# Nanobody variants against a Pseudoalteromonas DUF3135 protein

The target was a DUF3135 domain-containing protein from Pseudoalteromonas. Its site was a mostly helical surface with a mix of hydrophobic, polar and charged side chains.

Target sequence: MLVADYIETALNVAKKFELLRNPLLQELYLRRTHHEIMNKMCDPLIHNAIRKQCLEQLYKPLLALKRFYKVHNNTAQFLILEREARILSHEFNPF

Starting nanobody (VHH): DVQLVESGGGLVQPGGSLRLSCAASGFTINSKNMGWFRQAPGKEREFIGAILRGSDKTYYEVSEKGRFTISRDNSKNTLYLQMNSLRPEDTAVYYCAAGWGVFSPEYYEYWGQGTLVTVSS

The two are predicted to dock like this:
Amino acid sequence: MLVADYIETALNVAKKFELLRNPLLQELYLRRTHHEIMNKMCDPLIHNAIRKQCLEQLYKPLLALKRFYKVHNNTAQFLILEREARILSHEFNPF
Amino acid sequence: DVQLVESGGGLVQPGGSLRLSCAASGFTINSKNMGWFRQAPGKEREFIGAILRGSDKTYYEVSEKGRFTISRDNSKNTLYLQMNSLRPEDTAVYYCAAGWGVFSPEYYEYWGQGTLVTVSS
Repeated sequence: MLVADYIETALNVAKKFELLRNPLLQELYLRRTHHEIMNKMCDPLIHNAIRKQCLEQLYKPLLALKRFYKVHNNTAQFLILEREARILSHEFNPF
Repeated sequence: DVQLVESGGGLVQPGGSLRLSCAASGFTINSKNMGWFRQAPGKEREFIGAILRGSDKTYYEVSEKGRFTISRDNSKNTLYLQMNSLRPEDTAVYYCAAGWGVFSPEYYEYWGQGTLVTVSS
């Protein structure tokens, strides 16, 4: 399965919780999606082709988290996640 | 079996210093990002600092202003937190953690049980 297909499926689940007005589960699924992509990108035991896909696609869960935290007045939390992603992408770049 | 065991906590006077240790077993300590967190009674767990796997790059919570230093000794498989100029506000249970994250506690897979630091006259 392509990393992009996983992300699309996971973001569609988060969208369903948005429509159900369940921000706790929406946040949970958005953060889990982002965490999974970051973990795979940083893991040297994961096939390098998958790690590269994770780096190329990580902007998608980050953009969804940015929108979520903006709507819920918690932009500070997004900035922490974005900074962390930038540090880890630099330190564990698979390219 | 991965295990982290903190030690070195205790009672210390304001302005004092304390070095905490975190002995790791079940993994090589430089193979994971390692972090220090603390939790005061009634408060959420607070990030102190982290050291990245495979390097000596460190990141600290900005409010620490150089009072705390993270290091590791790969030969002893042990992480350290040197705390200087301690204040009553530093009273908390201190935890070491191992994982893939830097700042976010949910990105740390393994946690110790904690060691209590009390800063009081």

Nothing was measured at the bench, and all structures and outcomes here were computed. Residues are numbered sequentially along each chain, not by an antibody scheme. Each round made mutations in the binder's parent sequence, the best design up to that point, and was compared with it.

Round 1. V102Y and F103Y changed two CDR3 residues whose backbones hydrogen-bonded to target E84. V102 also touched target L88, while F103 lay across target I80, R83, E84 and I87. The variant ranked far worse. It could not be placed reliably on the target, so no contacts explained the result.

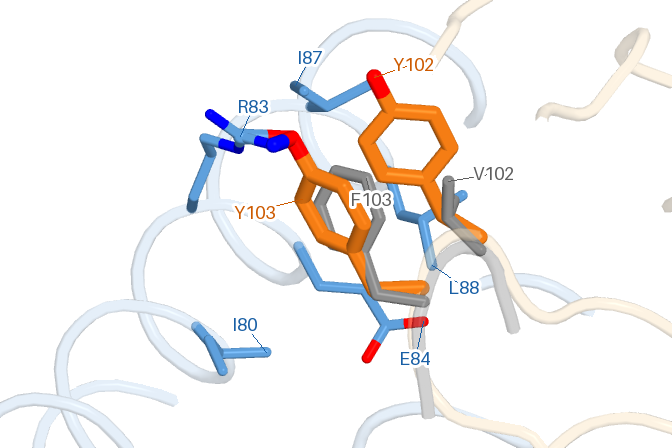
V102Y and F103Y, with old side chains in gray, new ones in orange, and target I80, R83, E84, I87 and L88 in blue. Each close-up shows one of several predicted models, with close polar atoms joined by dashes; the text counts only contacts that most of the models share.

Round 2. W100F replaced a CDR3 tryptophan that rested on target N39, C42 and P44. It came out ahead in the prediction and was carried forward. F100 sat against target H35, M38 and N39, and binder Y107 gained a hydrogen bond to target H34. The smaller ring probably fitted this helix more closely.

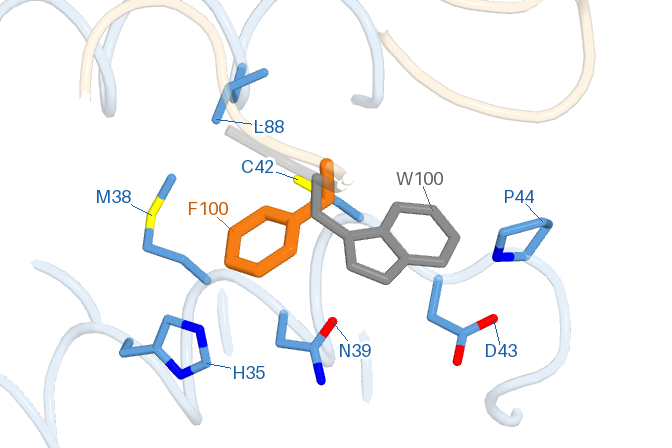
W100F with target H35, M38, N39, C42 and P44.

Round 3. N33Y altered a CDR1 residue that grazed target L88 and F92, and Y59W a CDR2 residue lying on target I87. The pair was predicted to bind far worse. No dependable pose emerged. Either larger ring may have crowded the interface, but there were no contacts to confirm it.

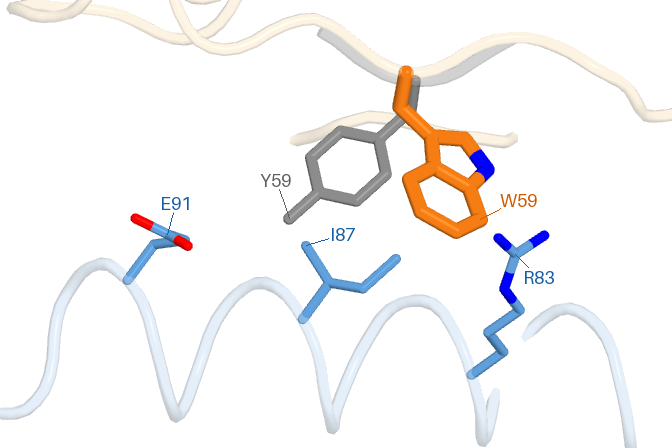
Y59W, laid onto the earlier design's pose, with target R83, I87 and E91.

Round 4. R53K, V102I and S104T were made together. R53 touched target P44 and F92, V102 touched target E84 and L88, and S104 hydrogen-bonded to that glutamate through both backbone and side chain. This variant ranked far better and became the parent sequence. K53 kept only target F92, I102 added target I87, and the hydrogen bonds to E84 persisted. The extra carbon at binder 102 and 104 may have filled space around those bonds, though no mutation could be credited individually.

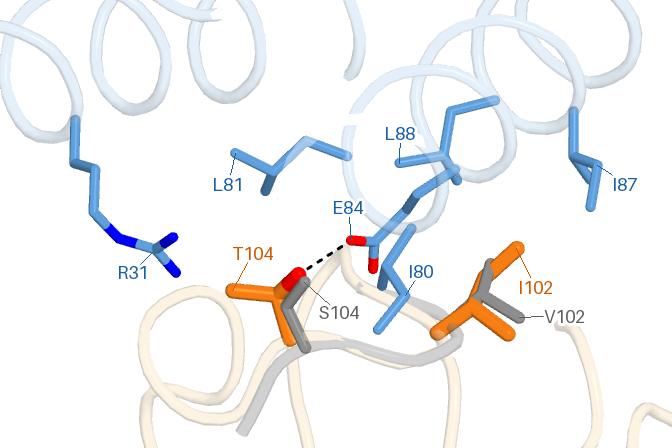
V102I and S104T with target R31, I80, L81, E84, I87 and L88.

Round 5. N33M, Y59F and F103V changed residues that, respectively, brushed target L88 and F92, leaned on target I87, and covered target I80, R83, E84 and I87. The prediction put the variant far behind. M33 met target F92 and F59 kept I87, but V103 reached only I80 and E84 on the target. Losing the broad ring at 103 was a plausible cause, although the other mutations may have contributed.

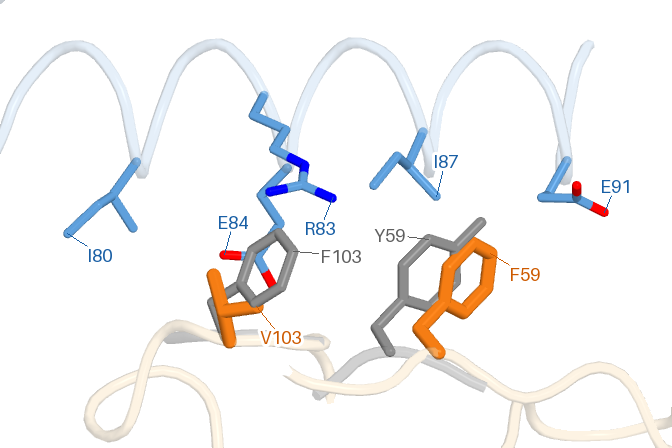
F103V and Y59F with target I80, R83, E84, I87 and E91.

Round 6. I29F and D56G, at positions with no lasting target contact, accompanied F103Y, at the ring spanning target I80, R83, E84 and I87. The combination ranked worse. F29 and G56 formed no steady contacts either, while Y103 hydrogen-bonded to target R83 and left I87. The hydroxyl may have drawn the ring off that hydrophobic residue, or the other mutations may have altered loop shape.

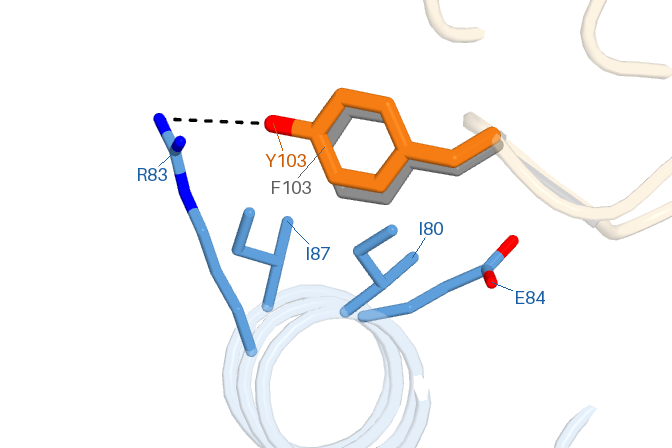
F103Y with target I80, R83, E84 and I87.

Round 7. K57Q replaced a CDR2 lysine that lay against target E91 and formed a salt bridge with it. Predicted binding was worse. Q57 had no persistent partner, suggesting that a shorter, neutral amide could not stand in for the positive charge.

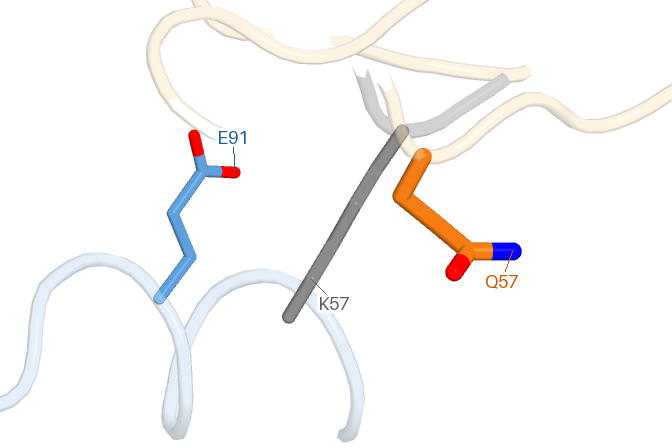
K57Q with target E91.

Round 8. K53R and F100W restored two starting residues, alongside F103L. K53 had touched target F92; F100, target H35, M38, N39 and C42; and F103, target I80, R83, E84 and I87. The variant came out behind in the prediction. W100 traded target H35 for L88, L103 lost target I87, and binder Y107 lost its bond to target H34. New hydrogen bonds from binder R53, Y59 and Y60, to target C42, E91 and R83 respectively, apparently did not make up for the altered packing.

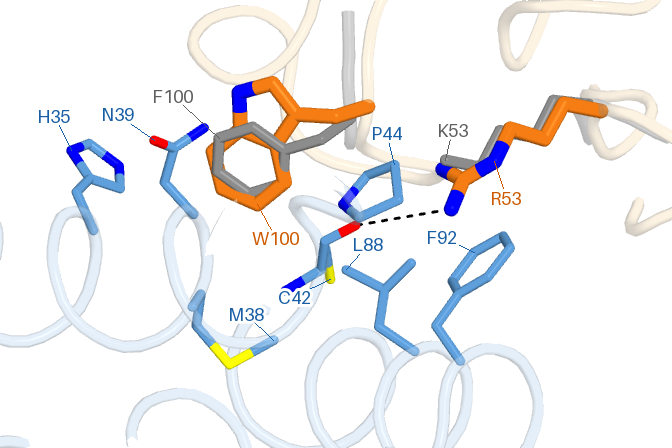
F100W and K53R with target H35, M38, N39, C42, L88 and F92.

Round 9. L52N exchanged a CDR2 leucine resting against target E91. The ranking was essentially unchanged, and the parent sequence was retained. Binder N52 and N33 both hydrogen-bonded to target E91, and binder Y107 to target H35. However, binder K57 lost its salt bridge, F100 shifted from target H35 to F92, and I102 left target I87. Gains and losses seemed to cancel.

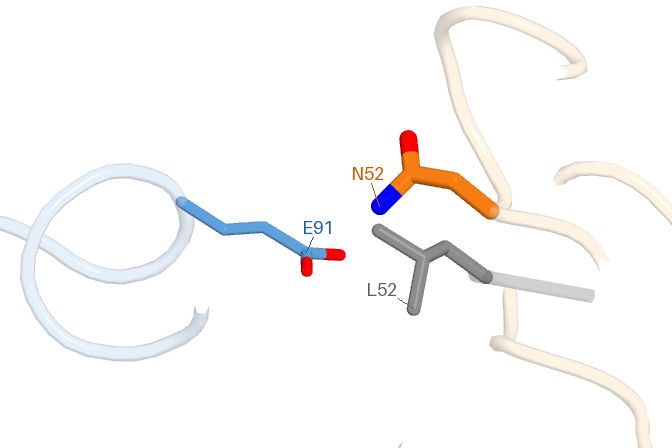
L52N with target E91.

Round 10. F103L and Y107L replaced two CDR3 rings. F103 covered target I80, R83, E84 and I87, while Y107 bonded to target H34 and touched H35 and E84. The double mutant was predicted to bind worse. It took a different pose, with L103 on target E84, I87 and L88, and L107 on target I80, L81 and E84. The rings may together have helped set the loop's position.

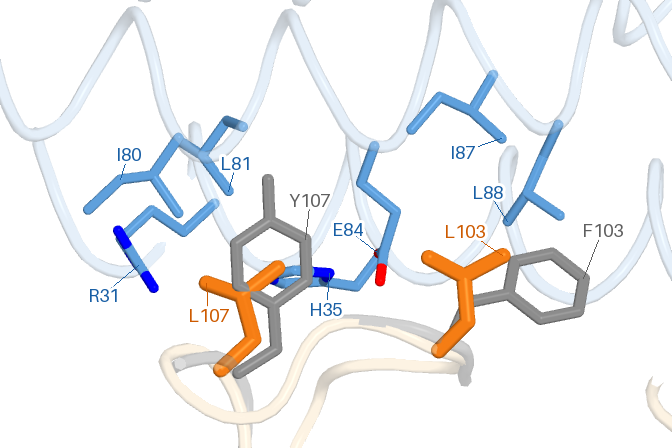
Y107L and F103L, with the old binder laid onto the new pose, near target H35, I80, L81, E84, I87 and L88.

Round 11. L52Y put an aromatic ring in place of the leucine touching target E91. It ranked far worse. Y52 still touched that glutamate, and binder I102 lost its packing against target E84. The ring's bulk may have disturbed the neighboring CDR3, but so small a contact change did not fully explain the drop.

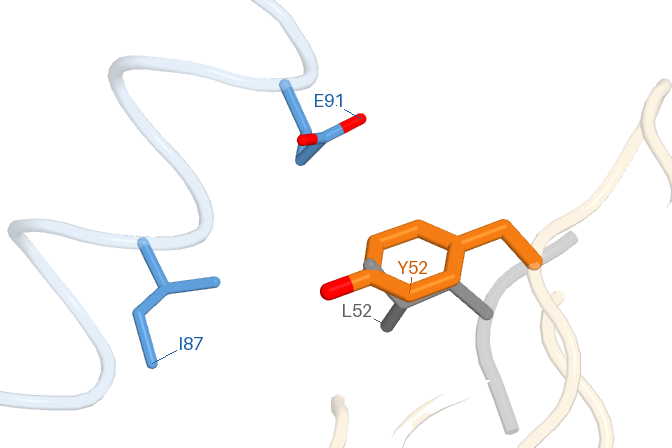
L52Y with target I87 and E91.

Round 12. F100Y modified the ring on target H35, M38, N39 and C42, and Y107V replaced the one contacting target H34, H35 and E84. In the prediction, the pair fell behind. Y100 hydrogen-bonded to the backbone of target H35 but left C42. V107 kept only target H35, which binder E106 now also touched. Valine's short reach may have cost more than the new hydroxyl supplied, though the two effects were not separated.

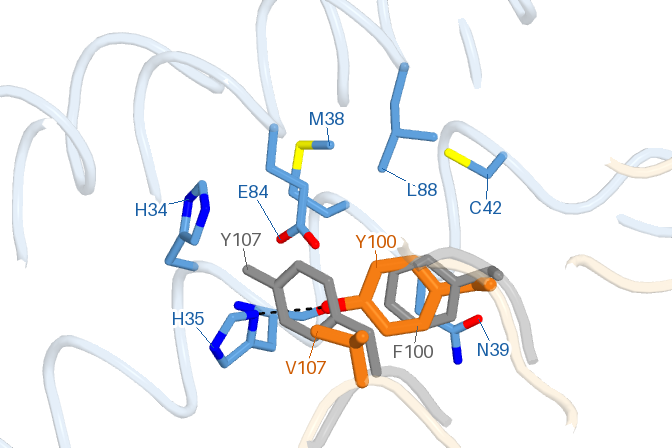
F100Y and Y107V with target H34, H35, M38, N39, C42 and E84.

Round 13. F100M and T104N changed the ring against target H35, M38, N39 and C42 and the threonine bonded to target E84. Binding was predicted to be far worse. M100 only skimmed target N39, C42 and L88, N104 kept just the backbone bond to E84, and binder F103 slipped off target I80. Losing the flat ring, the well-placed hydroxyl or both probably loosened CDR3.

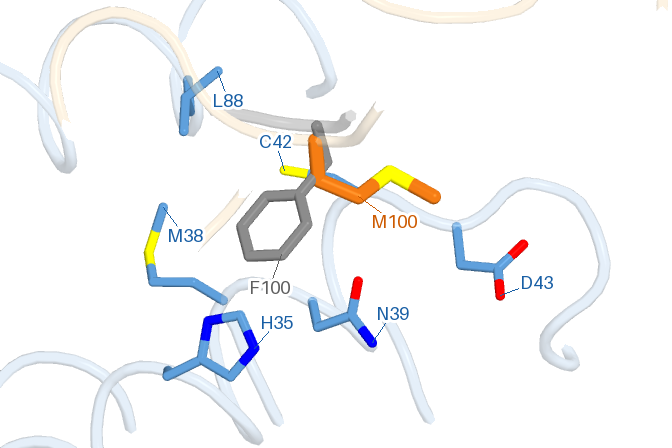
F100M with target H35, M38, N39, C42 and L88.

Round 14. Y59Q and Y107H replaced two tyrosines, the first on target I87 and the second contacting target H34, H35 and E84. The variant ranked better, and both mutations entered the parent sequence. Q59 kept target I87 and added a hydrogen bond to R83. H107 stayed on target H35 and hydrogen-bonded to E84 instead of H34, while binder K53 gained a bond to the backbone of target C42. Smaller polar groups may have suited the charged neighbors, but neither mutation was tested alone.

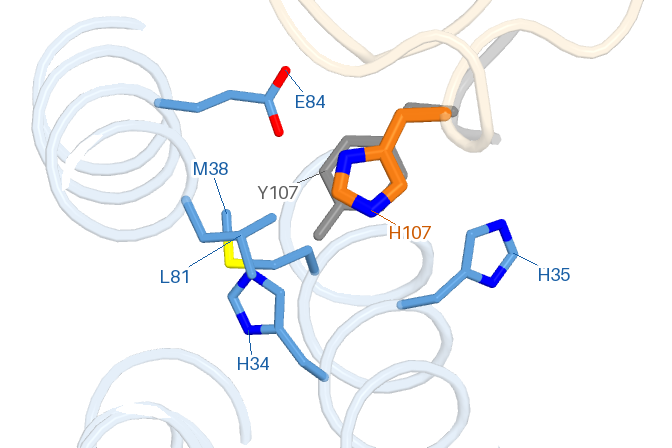
Y107H with target H34, H35, M38, L81 and E84.

Round 15. F103L, now by itself, replaced the ring over target I80, R83, E84 and I87. It came out behind in the prediction. L103 lost target I87 while keeping the rest, and the backbone of binder Y60 gained a bond to target R83. Leucine preserved the hydrophobic character but seemed too small to span the whole patch.

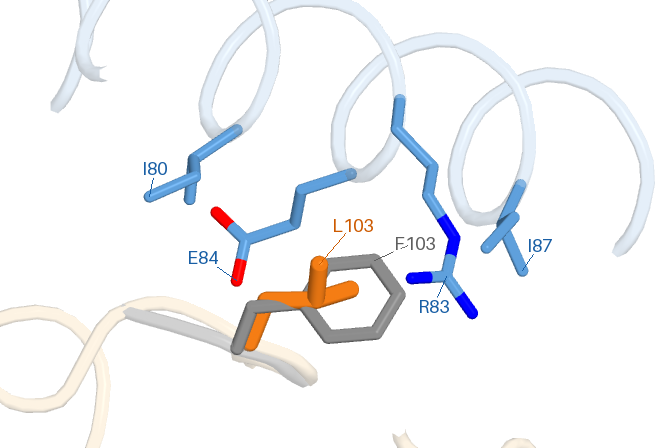
F103L with target I80, R83, E84 and I87.

Round 16. F100T changed the residue on target H35, M38 and N39, and I102W the one on target E84, I87 and L88. The result ranked far worse. The pose shifted, with T100 hydrogen-bonding to target H35, and binder K53 leaving target C42 and F92 for a salt bridge with D43. W102 moved onto the former partners of binder F100, keeping target L88 but losing I87 and the backbone bond to E84. Redistributing bulk along CDR3 probably unseated the loop.

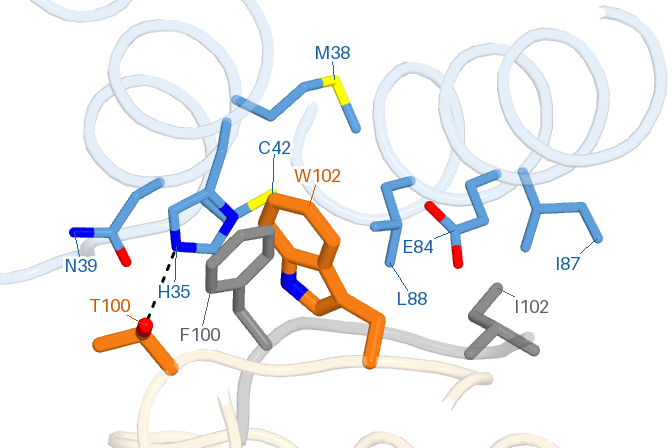
I102W and F100T with target H35, M38, N39, E84, I87 and L88.

The best design overall came from round 14 and carried R53K, Y59Q, W100F, V102I, S104T and Y107H. It ranked far better than the start, and its interface was predicted with confidence.

Final sequence: DVQLVESGGGLVQPGGSLRLSCAASGFTINSKNMGWFRQAPGKEREFIGAILKGSDKTQYEVSEKGRFTISRDNSKNTLYLQMNSLRPEDTAVYYCAAGFGIFTPEHYEYWGQGTLVTVSS

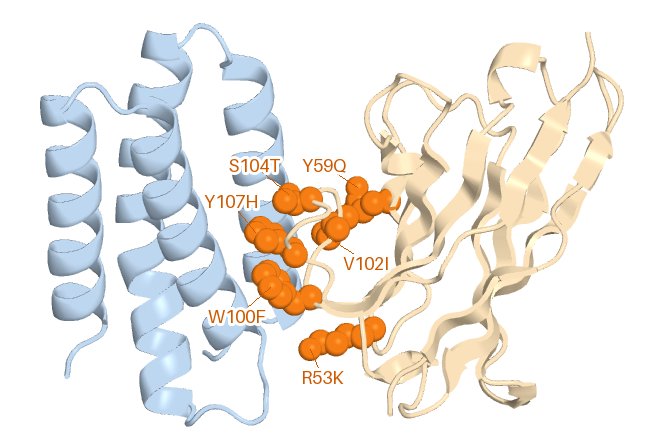
The whole final complex, with the target in pale blue, the binder in pale orange and side chains that differ from the start as orange spheres.

Against this target, the predictions favored a CDR3 that surrounded target E84 with hydrogen bonds, from the binder's backbone at 102 to 104 and from its T104 and H107 side chains. Hydrophobic packing flanked these bonds: phenylalanine at 100 on target H35, M38 and N39, a branched aliphatic residue at 102 on target I87 and L88, and phenylalanine at 103 stretching from target I80 to I87. Single mutations supported both phenylalanines, whereas the choices at 53, 59, 102, 104 and 107 were favored only in combination.

Around that core, the predictions favored a positive charge at binder 57 facing target E91, and accepted leucine or asparagine at 52. The best design also paired binder Q59 with target R83, K53 with target C42 and F92, and the unvaried E106 with target R31. The predictions argued against tyrosine at 52, glutamine at 57 and leucine at 103. They also disfavored combinations that put large rings at 102 or aliphatic residues at 107, or that removed the ring at 100. Extra hydrogen bonds generally did not rescue a variant that had lost core packing.